# Side-chain replacements in an antibody Fv against a bacterial glutaredoxin

Target, a bacterial glutaredoxin: MRKLKLYYFDECLFCKKVIQYMERNNIEVEMANIHKDPKNKEELIKLGGKEQVPMLLIDGKPLYESDDIIKWLKENM

Starting Fv, with heavy (HC) and light (LC) chains each numbered sequentially: VH: QVQLQETGGGLVQPGASMKLSCKASGFTFSMYYVYWVRQRPGQGLEWVAWIIDLIDKTDYNDKVKGRATITRDTSSNTAYLQMSSLTSEDTAVYYCARVSDRDRYWGQGTTVTVSS VL: DIVLTQTPLTLPVSPGQRATISCRASQSVDELLDQFFQWYQQKPGQPPKLLVYWASRLASGVPARFSGSGSGTDFTLTIHPVEPEDFATYFCQQEGVTPWTFGGGTKLEIK

All structures and binding outcomes described here are computational predictions, not measurements.

## 1. HC S100→F + LC E31→D + LC F36→G

Relative to the starting design, the first parent, this combination is predicted to bind far worse. No reliable pose emerges. Glycine removes the LC F36 ring that lies against target F9 and C12, while phenylalanine adds bulk where HC S100 only grazes target F14 and D67. Either could be responsible; LC E31 has no stable contact to lose at this stage.

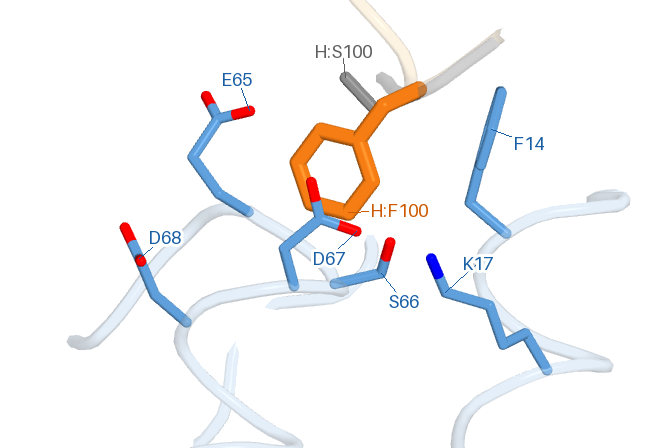
HC S100→F overlaid on the parent's pose near target F14 and D67, with the old side chain gray, the new one orange and target residues blue. Throughout, dashed lines are the polar contacts of just the one model drawn; the text counts only contacts that most of the models share.

## 2. HC I55→L + HC S100→Y

For predicted binding, this pair is strongly detrimental. The complex cannot be modelled with confidence. Leucine keeps the hydrophobic character of HC I55, which rests against target Q20, Y21 and R24, but changes its branching. A second steep decline with an aromatic at HC 100 suggests limited room there, although neither design isolates that replacement.

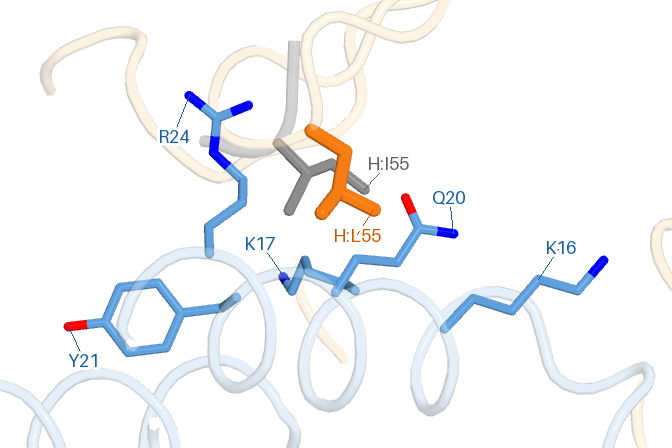
HC I55→L overlaid on the parent's pose beside target Q20, Y21 and R24.

## 3. HC T28→E + LC T98→R

On this prediction, these replacements would make binding stronger, and the design becomes the parent. HC T28 makes no lasting contact, whereas the longer, negatively charged glutamate forms a salt bridge with target K74, a plausible source of the gain. LC 98 stays free of steady contacts. Elsewhere, LC Q35 acquires a hydrogen bond to the target V53 backbone.

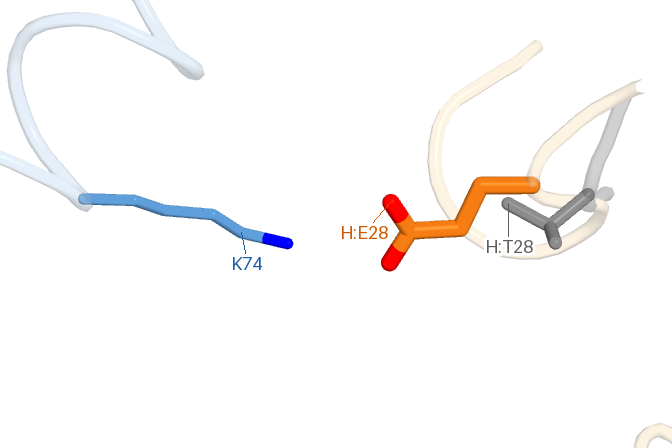
HC T28→E with target K74.

## 4. HC Y35→R + HC L54→H + HC D101→N

Relative to the parent, this design is expected to bind much worse. Its pose is uncertain. HC L54 ordinarily fits against target K17, Y21 and I70, a patch that may suit polar histidine poorly. Asparagine removes the charge of HC D101, which hydrogen-bonds to target S66, and arginine introduces a charge where HC Y35 brushes target L13. Their effects cannot be separated.

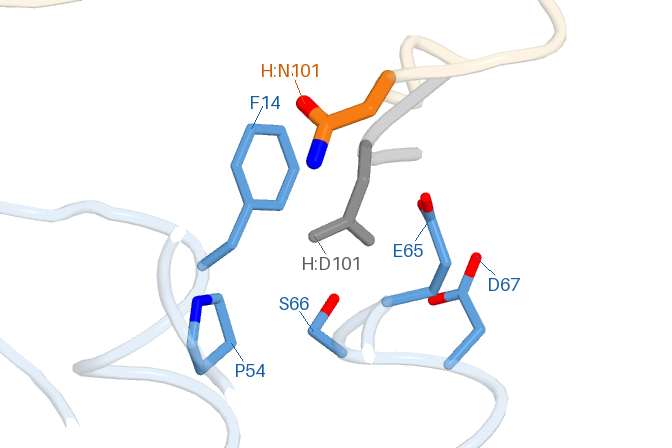
HC D101→N overlaid on the parent's pose near target F14, E65, S66 and D67.

## 5. HC Y32→W + HC R102→N

The modelled effect of this pair on binding is severely detrimental. Tryptophan retains the contact of HC Y32 with target D67 and adds a hydrogen bond, as asparagine at HC 102 does with target E65. However, HC M31 loses contact with target K71, and a positive charge disappears beside an acidic patch. These losses may outweigh the new bonds, but hardly explain so large a decline.

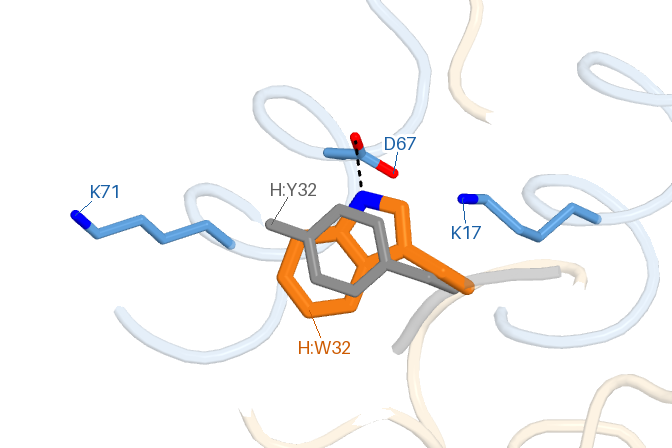
HC Y32→W with target K17, D67 and K71.

## 6. HC I55→V + LC V29→Y + LC D30→Y

These replacements are predicted to strengthen binding, and all are carried forward. Valine, smaller than isoleucine but likewise β-branched, preserves the contacts with target Q20, Y21 and R24, and nearby HC K57 now reaches Q20. LC 30 exchanges a hydrogen bond to target H35 for packing against it, while LC 29 has no stable contact before or after. No single replacement can be credited.

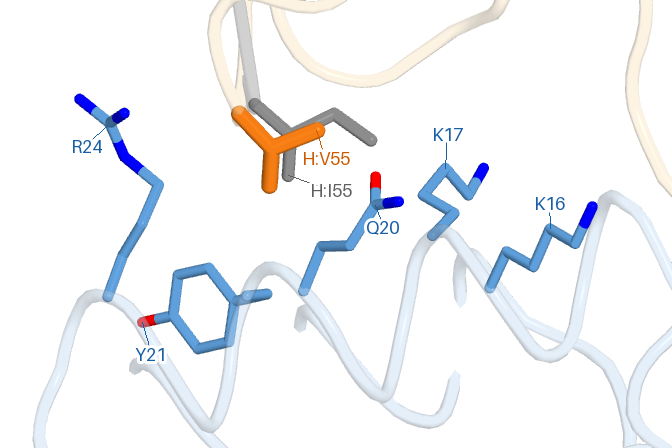
HC I55→V beside target Q20, Y21 and R24.

## 7. HC I52→Y + HC D101→E + LC W54→S

Compared with the parent, this design is predicted to bind worse. Tyrosine at HC 52 adds a hydrogen bond to the target K17 backbone, and glutamate at HC 101 keeps the bonds to target S66. Serine, however, gives up the packing of LC W54 on target Q52. HC E28 also loses its salt bridge, and HC M31 its hold on target K17 and D67. New contacts elsewhere, including an HC R102 salt bridge to target E65, apparently do not compensate.

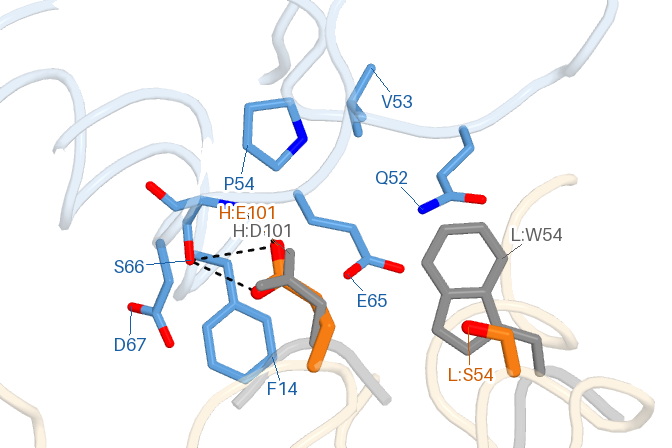
HC D101→E + LC W54→S with target F14, Q52, E65 and S66.

## 8. HC Y33→H + LC L32→A

For expected binding, this pair is highly detrimental. No dependable pose is found. HC Y33 lies against target L13, F14 and K17 and hydrogen-bonds to the L13 backbone, a combination the shorter histidine may not reproduce. Alanine removes most of the LC L32 surface that meets target F9, I34 and E51. Both chains thus probably lose nonpolar packing.

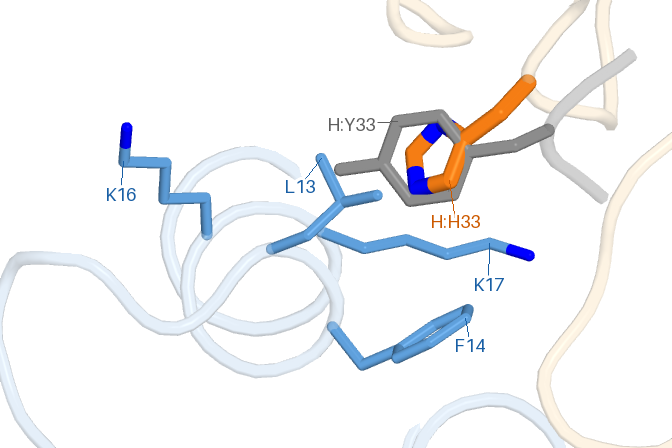
HC Y33→H beside target L13, F14 and K17.

## 9. HC Y32→P + LC G96→R

On this prediction, the pair would make binding far weaker. The binder's placement is unresolved. Proline removes the HC Y32 ring from target D67 and constrains the loop backbone. Arginine could in principle pair with target E11, which LC G96 only skims, but may not fit a site occupied by glycine.

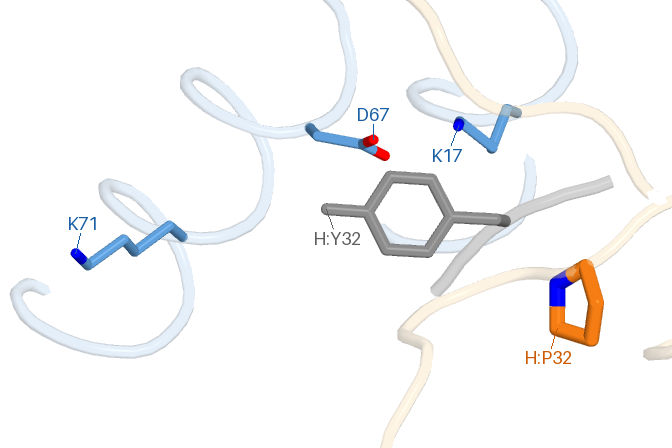
HC Y32→P near target K17, D67 and K71.

## 10. HC L54→V + HC V99→S

Relative to the parent, this design is computed to bind considerably worse. It yields no trustworthy pose. Valine may be too short to follow HC L54 to target Y21 and I70, and serine puts a hydroxyl where HC V99 meets the ring of target F14. Weakening two hydrophobic contacts together is a reasonable explanation.

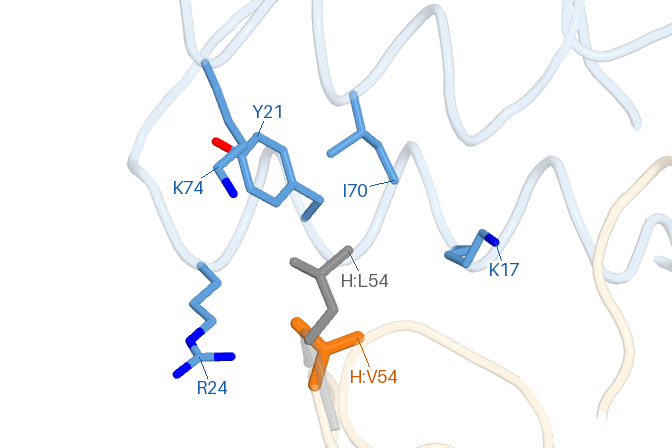
HC L54→V near target K17, Y21 and I70.

## 11. HC I52→Q + LC E31→W + LC L32→R

In the model, this combination is detrimental to binding. Glutamine at HC 52 still contacts target K17. Tryptophan settles against target E11 and H35, but sacrifices the salt bridge that LC E31 makes with target K41 in this parent. Arginine at LC 32 merely grazes target E51, abandoning the leucine's packing on F9 and I34. These losses, with that of the HC E28 salt bridge, plausibly explain the decline.

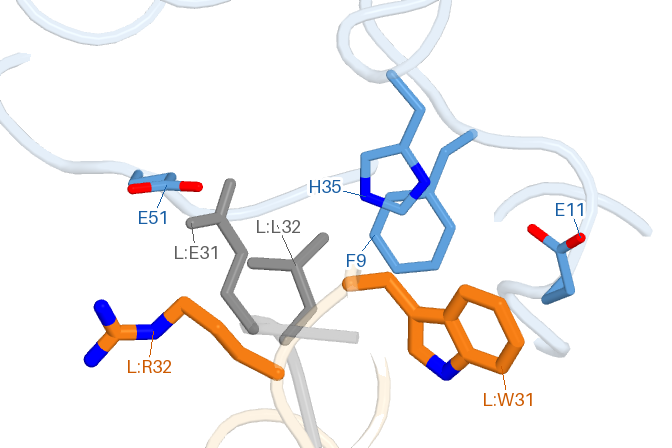
LC E31→W + LC L32→R near target F9, E11, H35 and E51, with the parent overlaid on the new pose.

## 12. HC D101→Y + LC E31→I + LC G96→I

These replacements are expected to make binding much weaker. No convincing pose results. Tyrosine may be too large for the site where HC D101 hydrogen-bonds to both the side chain and backbone of target S66. Isoleucine at LC 31 cannot form a salt bridge with target K41, and at LC 96 it adds bulk near target E11.

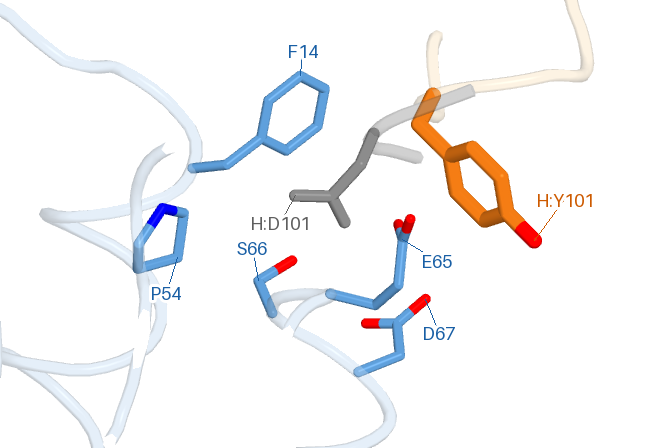
HC D101→Y near target F14, E65, S66 and D67.

## 13. LC Y30→A + LC E95→D

This design is predicted to bind better than the parent, and replaces it. Alanine gives up the packing of LC Y30 on target H35, and aspartate withdraws the faint contact of LC E95 with target F14, so direct contacts do not explain the gain. The interface may settle differently: HC R102 gains a salt bridge to target E65, while LC R57 loses its hydrogen bond to target Q52.

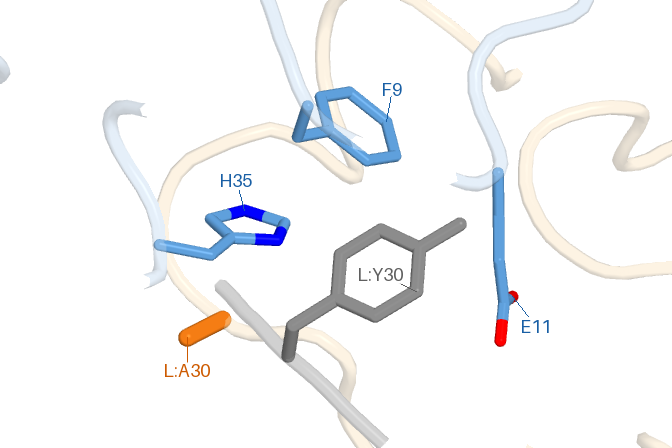
LC Y30→A near target F9, E11 and H35.

## 14. LC A30→D + LC Q35→N

For computed binding, this pair is strongly detrimental. Restoring aspartate at LC 30 creates no stable contact. LC Q35 lies against target Q52 and V53 and hydrogen-bonds to the V53 backbone; asparagine, one methylene shorter, only brushes target E51, suggesting that reach matters here. LC R57 recovers its bond to target Q52, but HC E28 loses target K74.

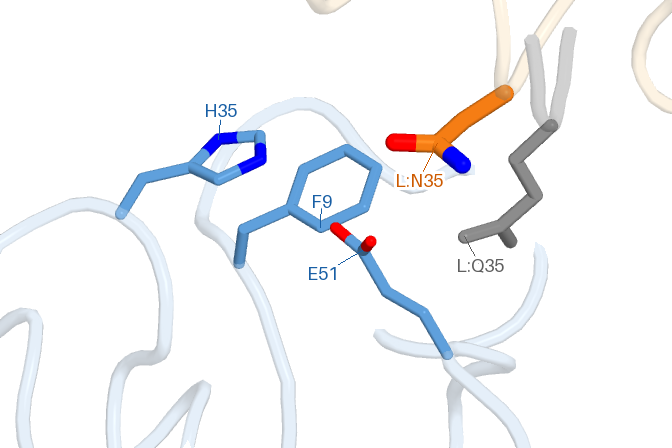
LC Q35→N near target F9, H35 and E51, with the parent overlaid on the new pose.

## 15. HC D56→E + LC Q35→N + LC V97→I

On this prediction, the combination would make binding weaker. Lengthening HC D56 turns a marginal contact with target R24 into a salt bridge, while LC 97 remains without steady contact. Asparagine at LC 35 again forfeits target Q52 and V53, and the HC E28 salt bridge again breaks. The recurrence implicates the shorter amide; the new bridge may soften the decline.

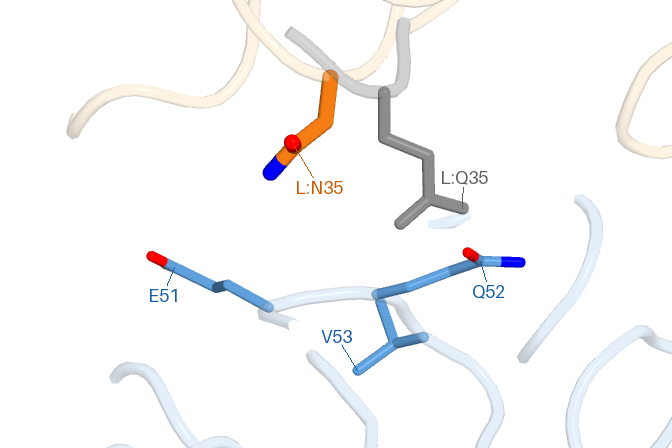
LC Q35→N with target E51, Q52 and V53.

## 16. HC I52→V + LC E31→V

Against the parent, this design is expected to bind far worse. Valine at HC 52 still meets target K17, but neighbouring HC W50 and HC L54 lose their contacts with target L13 and K17, respectively. Valine at LC 31 exchanges the salt bridge to target K41 for a glancing contact with H35. The interface appears to loosen on both chains.

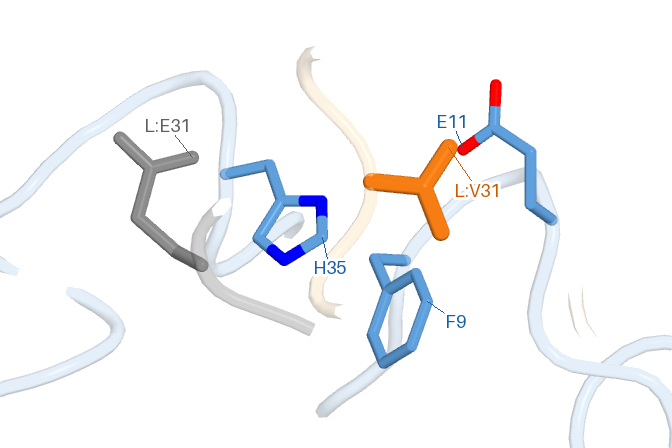
LC E31→V near target F9, E11 and H35, with the parent overlaid on the new pose.

## 17. LC E31→K + LC F36→D

The predicted effect of this pair on binding is detrimental. Lysine reverses the charge that paired LC E31 with target K41 and finds no stable partner. Aspartate, small and charged, only skims target F9, where LC F36 covers F9, C12 and F14. The HC E28 salt bridge is also lost. Both electrostatic and hydrophobic losses probably contribute.

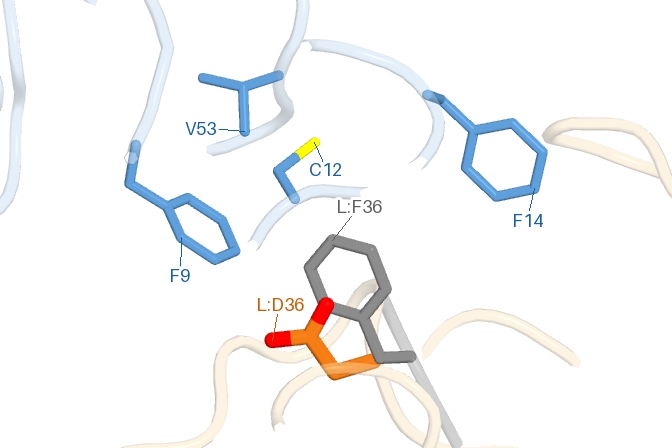
LC F36→D with target F9, C12 and F14.

## The final design and what the target favors

Design 13 is the best overall, with a confidently modelled interface and far better predicted binding than the start. It carries HC T28→E + HC I55→V + LC V29→Y + LC D30→A + LC E95→D + LC T98→R.

Final sequence: VH: QVQLQETGGGLVQPGASMKLSCKASGFEFSMYYVYWVRQRPGQGLEWVAWIIDLVDKTDYNDKVKGRATITRDTSSNTAYLQMSSLTSEDTAVYYCARVSDRDRYWGQGTTVTVSS VL: DIVLTQTPLTLPVSPGQRATISCRASQSYAELLDQFFQWYQQKPGQPPKLLVYWASRLASGVPARFSGSGSGTDFTLTIHPVEPEDFATYFCQQDGVRPWTFGGGTKLEIK

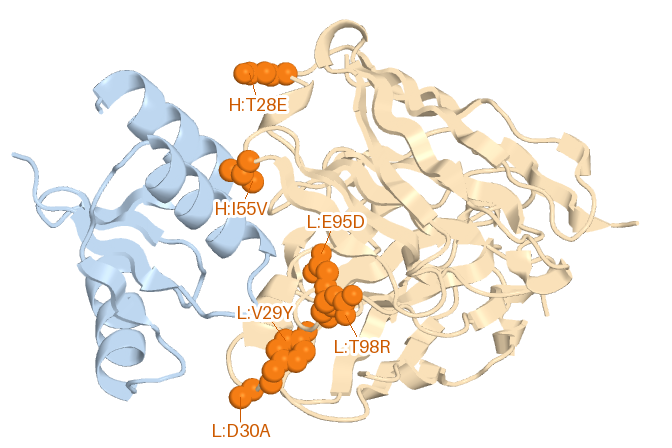
The final complex, with the target pale blue, the binder pale orange and side chains that differ from the start as orange spheres.

Because replacements always come in groups, preferences at single positions remain inferences. The predictions favor aromatic and aliphatic cover of target F9, C12, L13 and F14, supplied by HC Y33, W50 and V99 and LC L32, F36 and W100. Along the target surface formed by K17, Y21 and I70, they favor the aliphatic HC M31, I52 and L54, with valine sufficient at HC 55.

The favored polar contacts depend on length and charge: HC D101 at target S66, LC Q35 at the target V53 backbone, glutamates at HC 28 and LC 31 for target K74 and K41, and HC R102 for target E65. The predictions argue against shrinking the hydrophobic contact residues at HC 33, 54 and 99 or LC 32 and 36, or making them polar. They also disfavor shortening LC Q35, removing the LC 31 glutamate, and adding bulk at HC 100, HC 101 or LC 96.